Designing a minibinder against a pectate lyase domain-containing protein

A phenylalanine in one of the target's strands lies against several side chains of the starting binder's first helix, while the binder's third helix meets a tryptophan and leucines nearby. The target is a pectate lyase domain-containing protein from flowering plants (Mesangiospermae), and the binder has 91 residues. All structures and effects on binding here are computed from a model of the interface, not measured.

Target sequence: MSTRCYDHPWWGRAEPIYVTTCPRHSKSKEGSISNLFFVHITSTSENGVFLSGSKGGLLSDLRFINLDLTYRRWTNNDGGLVDYRPGCQGLVKHNTAGIIMEHINGLVIDNVNMRWSDDPLRQWNDSLDFRSTTVNNISLLNFHSSLYKQ

Starting binder: HHHSLTPEERITQQVRLGQVYLPLLKKLSDLRLKVEAGEDPETVAKAYEELVREFRAFRDDPIRRYGGEDDQIRFFAERLHLLREVMRQYQ

Each step mutates the incumbent, the best design so far. Residues numbered above 91 are the target's, and the others named are the binder's.

1. Is Gln14Asn + Lys26Leu + Ser29Gly predicted to raise binding? These helix 1 residues hydrogen-bond to the target backbone: Gln14 at Asn142 and Phe143, Lys26 at Val135, and Ser29 at Phe130. Result: No, it lowers predicted binding sharply, and no reliable pose emerges. Lost hydrogen bonds or glycine's weakening of the helix could be responsible.

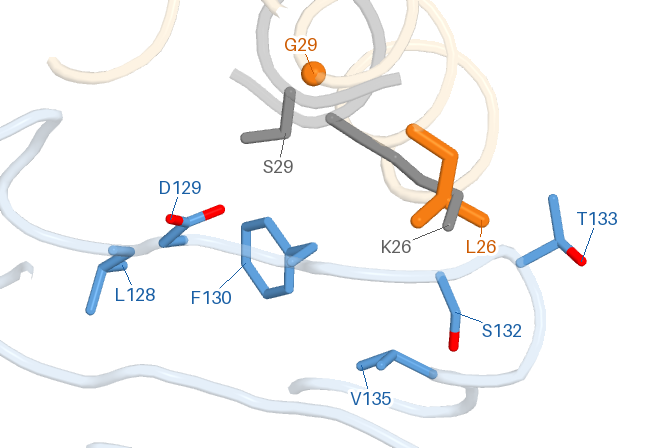
Lys26Leu and Ser29Gly near target Asp129, Phe130 and Val135, with old side chains gray, new ones orange and target residues blue. Here and below, any dashes link polar atoms that lie close in one sampled model; the text counts only contacts that most of the models share.

2. Would Leu22Ile + Arg32His + Arg79Tyr be predicted to bind more weakly or more strongly? Leu22 touches target Phe130, Ile138 and Leu140, and Arg32 forms a salt bridge with Asp129. In helix 3, Arg79 hydrogen-bonds to the backbone of Leu121 and Trp124. Result: Much more weakly, the model predicts, and placement becomes uncertain. Losing two long, charged hydrogen-bond donors is a plausible cause.

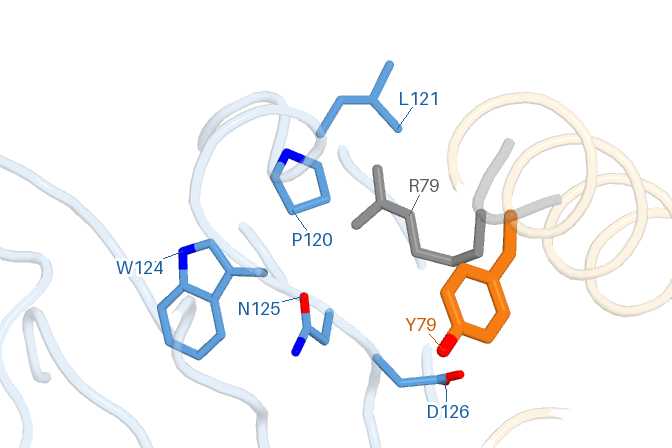
Arg79Tyr, laid onto the earlier pose, near target Leu121, Trp124 and Asn125.

3. How is predicted binding affected by Lys26Leu + Arg32Phe? Lys26 rests on target Phe130 while reaching Val135, and Arg32 pairs with Asp129. Result: Very negatively, with no convincing complex in the model. Neither hydrophobic replacement can supply the original polar contact.

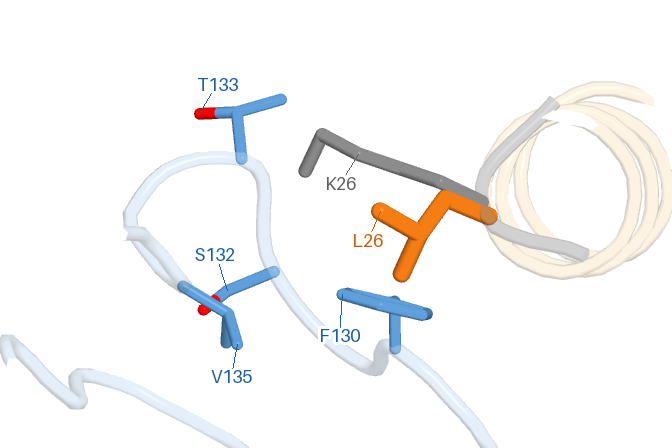
Lys26Leu, laid onto the earlier pose, near target Phe130 and Val135.

4. What is Arg32Trp + Gln72Asn + Phe75Leu expected to do to binding? Arg32 pairs with target Asp129. In helix 3, Gln72 grazes Ser145, and Phe75 lies against Trp116, Asp126 and Leu147. Result: Likely diminish it greatly. The pose is unresolved, and the lost salt bridge is one suspect among three changes.

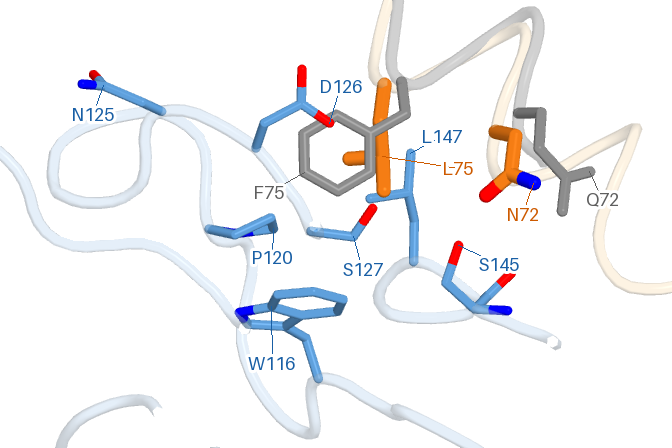
Phe75Leu and Gln72Asn, laid onto the earlier pose, near target Trp116, Ser145 and Leu147.

5. Does Lys26Leu alone raise predicted binding? Lys26 contacts both Phe130 and the Val135 backbone on the target. Result: It does not; predicted binding falls steeply and the pose becomes unreliable. Leucine keeps hydrocarbon bulk but lacks lysine's reach and amino group, which may be what this spot needs. This mutation could by itself explain steps 1 and 3.

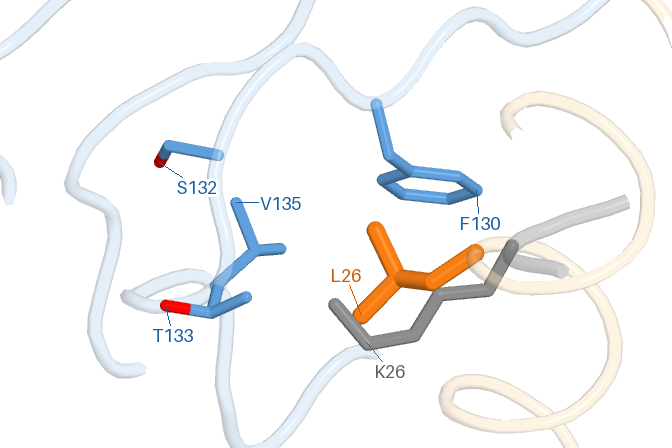
Lys26Leu beside target Phe130, Thr133 and Val135.

6. Would Lys26Thr + Leu33Gln + Arg79Asn be expected to bind more weakly or more strongly? Lys26 and Arg79 hydrogen-bond to the target backbone, while Leu33 in helix 1 brushes Arg131 and Ser132. Result: Far more weakly, most likely, with no settled pose. Threonine and asparagine are polar, but perhaps too short to reach the same partners.

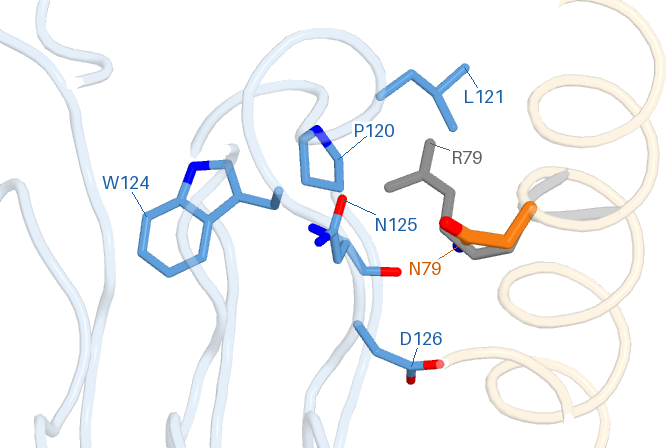
Arg79Asn, laid onto the earlier pose, near target Leu121, Trp124 and Asn125.

7. How is computed binding affected by Leu25Ala + Glu78Val? Leu25 in helix 1 sits against target Asp126, Leu128 and Phe130, and Glu78 in helix 3 touches Leu121. Result: Negatively, by the model's account, and the placement is doubtful. Alanine may leave a gap, or the branched valine may suit the helix poorly. The starting design remains the incumbent.

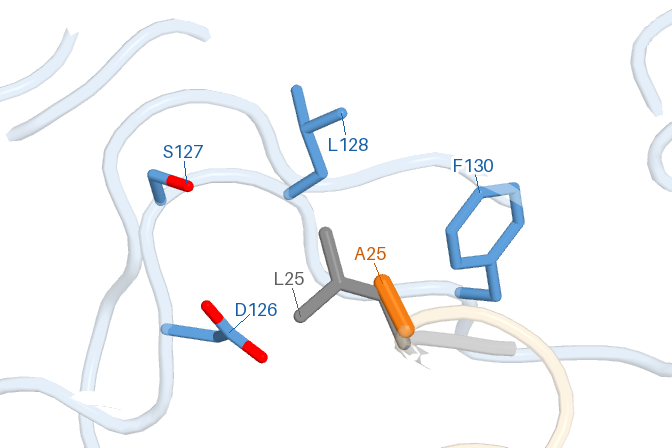
Leu25Ala beside target Asp126, Leu128 and Phe130.

8. What is Leu17Glu + Gln72Asn + Glu78Phe expected to do to binding? Leu17 in helix 1 only skims target Leu140 and Phe143, Gln72 grazes Ser145, and Glu78 touches Leu121. Result: Likely enhance it greatly, and this becomes the incumbent. Asn72 hydrogen-bonds to the backbone of Phe143 and Ser145, Phe78 spans Leu121 and Leu147, and Glu17 has no stable partner. The pose shifts: Tyr21 meets Phe143, Leu28 meets Asp126 and Arg32 bonds to Asn125, while Gln14 loses its backbone bonds. Pairing with the strand and covering the leucines could both help, but no single mutation can be credited.

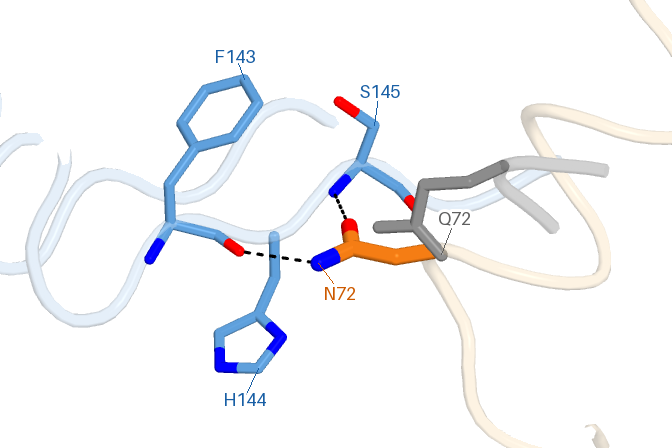
Gln72Asn beside target Phe143, His144 and Ser145.

9. Is Leu25Lys predicted to raise binding? Leu25 now nestles against target Leu128 and Phe143. Result: No, predicted binding drops sharply, leaving no dependable pose. This hydrophobic patch probably needs leucine's nonpolar bulk, which would also fit the loss with alanine.

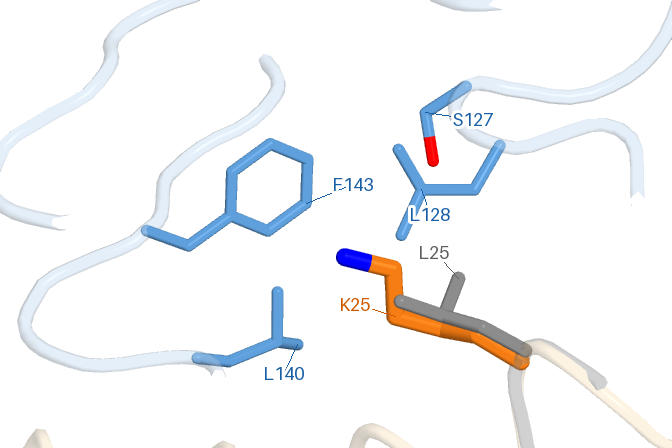
Leu25Lys, laid onto the earlier pose, near target Leu128 and Phe143.

10. Would Gln14Glu be predicted to bind more weakly or more strongly? Gln14 rests on target Leu141 and Asn142. Result: More strongly, most likely, and it is carried forward. Glu14 touches only Leu141, but Glu17 now contacts Leu141 too and hydrogen-bonds to the backbone of Asn142 and Phe143. The benefit may be indirect, with Glu17 settling where its carboxylate can accept backbone hydrogen bonds.

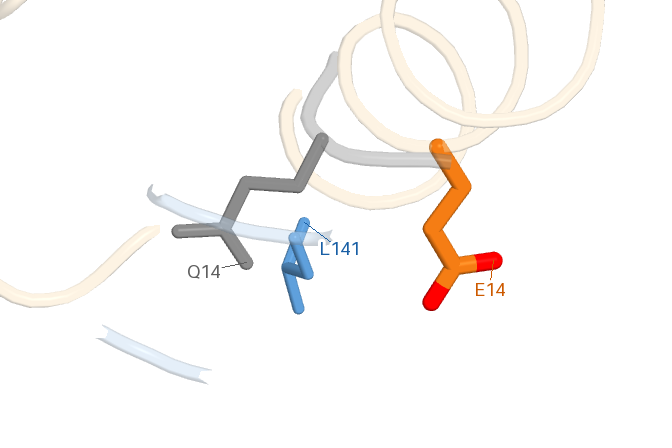
Gln14Glu beside target Leu141, with the old binder laid onto the new pose.

11. How is predicted binding affected by Arg32Met + Phe75Thr? Arg32 hydrogen-bonds to target Asn125 and touches Asp126, while Phe75 covers Trp116, Ser127, Ser145 and Leu147. Result: Very negatively, in the model, which cannot place the binder with confidence. Methionine cannot replace arginine's hydrogen bonding, though the smaller residue at 75 may contribute.

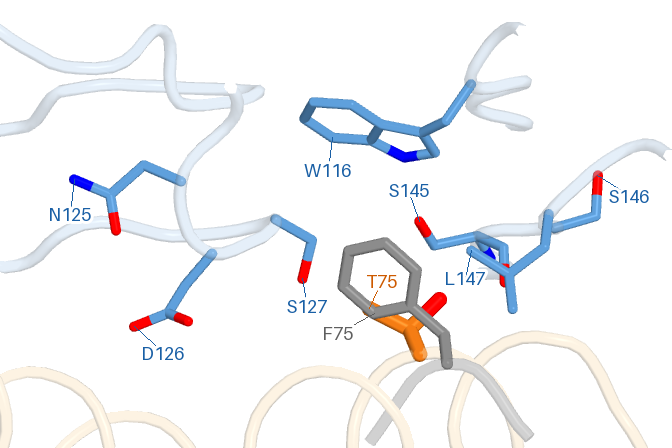
Phe75Thr, laid onto the earlier pose, near target Trp116, Ser145 and Leu147.

12. What is Leu25Glu + Arg79Lys expected to do to binding? Leu25 touches target Leu128. Arg79 bonds to the backbone of Leu121 and Trp124 and forms a salt bridge with Asp126. Result: Likely diminish it severely, with no clear pose. Position 25 again loses its nonpolar bulk, so whether lysine can stand in for Arg79 stays open.

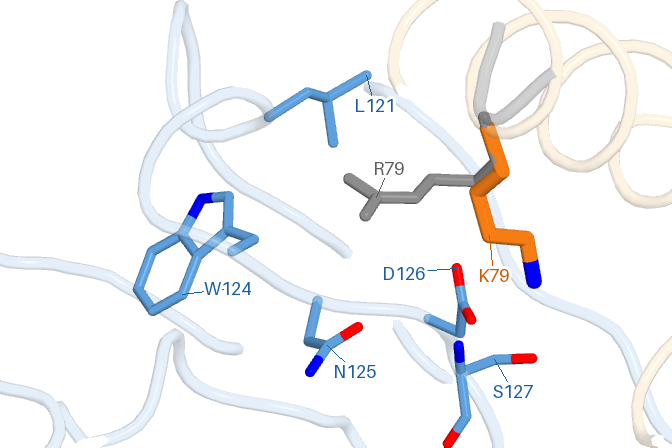
Arg79Lys, laid onto the earlier pose, near target Leu121, Trp124 and Asp126.

13. Does Phe75Ser + Phe78Leu raise predicted binding? Phe75 covers target Trp116, Ser127, Ser145 and Leu147, and Phe78 spans Leu121 and Leu147. Result: No, predicted binding is about level, and the incumbent stays. Leu78 retains both leucines, while Ser75 keeps only Ser145 and Leu147. Neither ring appears essential, which points toward Arg32 as the larger loss in steps 4 and 11.

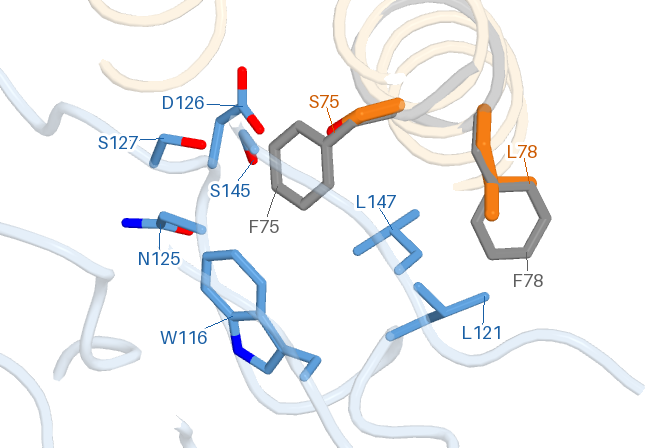
Phe75Ser and Phe78Leu near target Trp116, Leu121, Ser145 and Leu147.

14. Would Leu28Phe + Arg32Ala + Leu82Ile be expected to bind more weakly or more strongly? Leu28 touches target Asp126, Arg32 bonds to Asn125, and Leu82 in helix 3 meets Leu121. Result: Much more weakly, most likely, and the pose is uncertain. Removing arginine from this polar loop is again a suspect, though a bulkier residue at 28 might also crowd it.

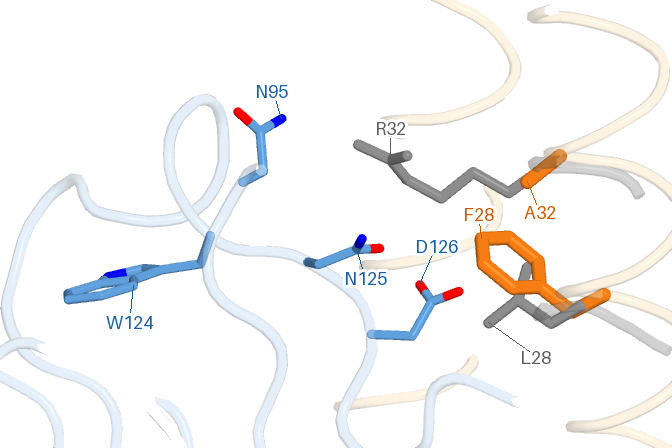
Arg32Ala and Leu28Phe, laid onto the earlier pose, near target Asn125 and Asp126.

15. How is computed binding affected by Asp30Met + Phe78Met? Asp30 in helix 1 is at the fringe of target Phe130, and Phe78 spans Leu121 and Leu147. Result: Positively, the model predicts, making this the incumbent. Met78 keeps both leucines, Met30 brushes Phe130 and Thr133, and Phe75 trades Ser127 for Ser146. Flexible methionine may fit these surfaces better, but such small contact changes do not clearly explain the gain.

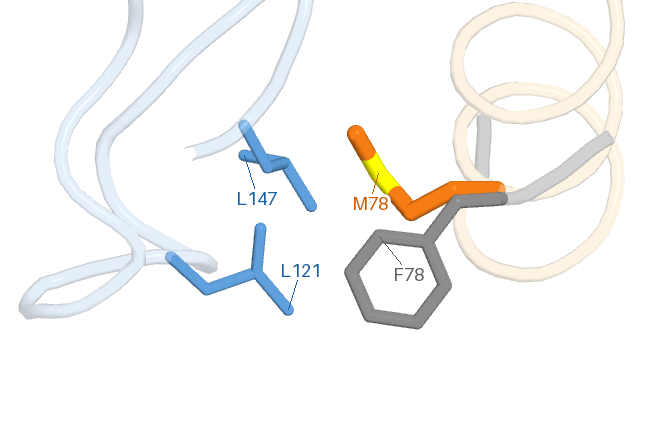
Phe78Met beside target Leu121 and Leu147.

The best design overall carries Gln14Glu + Leu17Glu + Asp30Met + Gln72Asn + Glu78Met. Its modelled interface is confident, and it is predicted to bind far better than the start.

Final binder: HHHSLTPEERITQEVREGQVYLPLLKKLSMLRLKVEAGEDPETVAKAYEELVREFRAFRDDPIRRYGGEDDNIRFFAMRLHLLREVMRQYQ

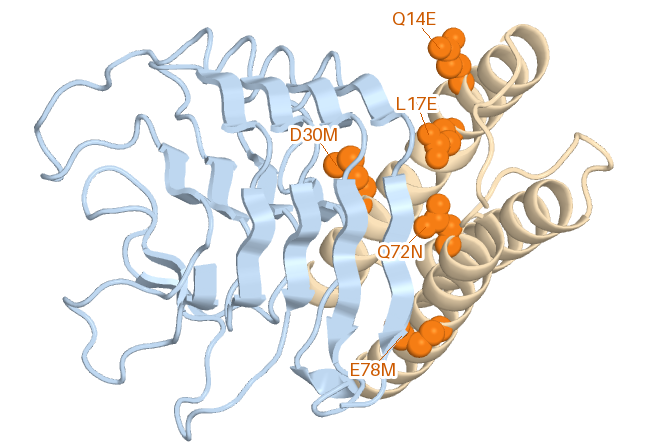
The final complex, with the target pale blue, the binder pale orange and side chains that differ from the start as orange spheres.

What does this target want from a binder? The predictions favor nonpolar side chains on its hydrophobic patches: Leu22 on Ile138 and Leu140, Leu25 on Leu128, and methionine, phenylalanine or leucine at 78 across Leu121 and Leu147. Position 75 appears more forgiving.

They also favor polar partners for the target backbone: Glu17, accompanied by Glu14, at Asn142 and Phe143, Asn72 at Phe143 and Ser145, and Ser29 at Phe130. Lys26 stays against Phe130, and Arg32 and Arg79 engage the loop from Trp124 to Asp126.

The clearest mutations to avoid are Lys26Leu and Leu25Lys, each predicted to be very costly alone. Every variant replacing Arg32 or Arg79 also fares poorly, although neither is ever changed on its own.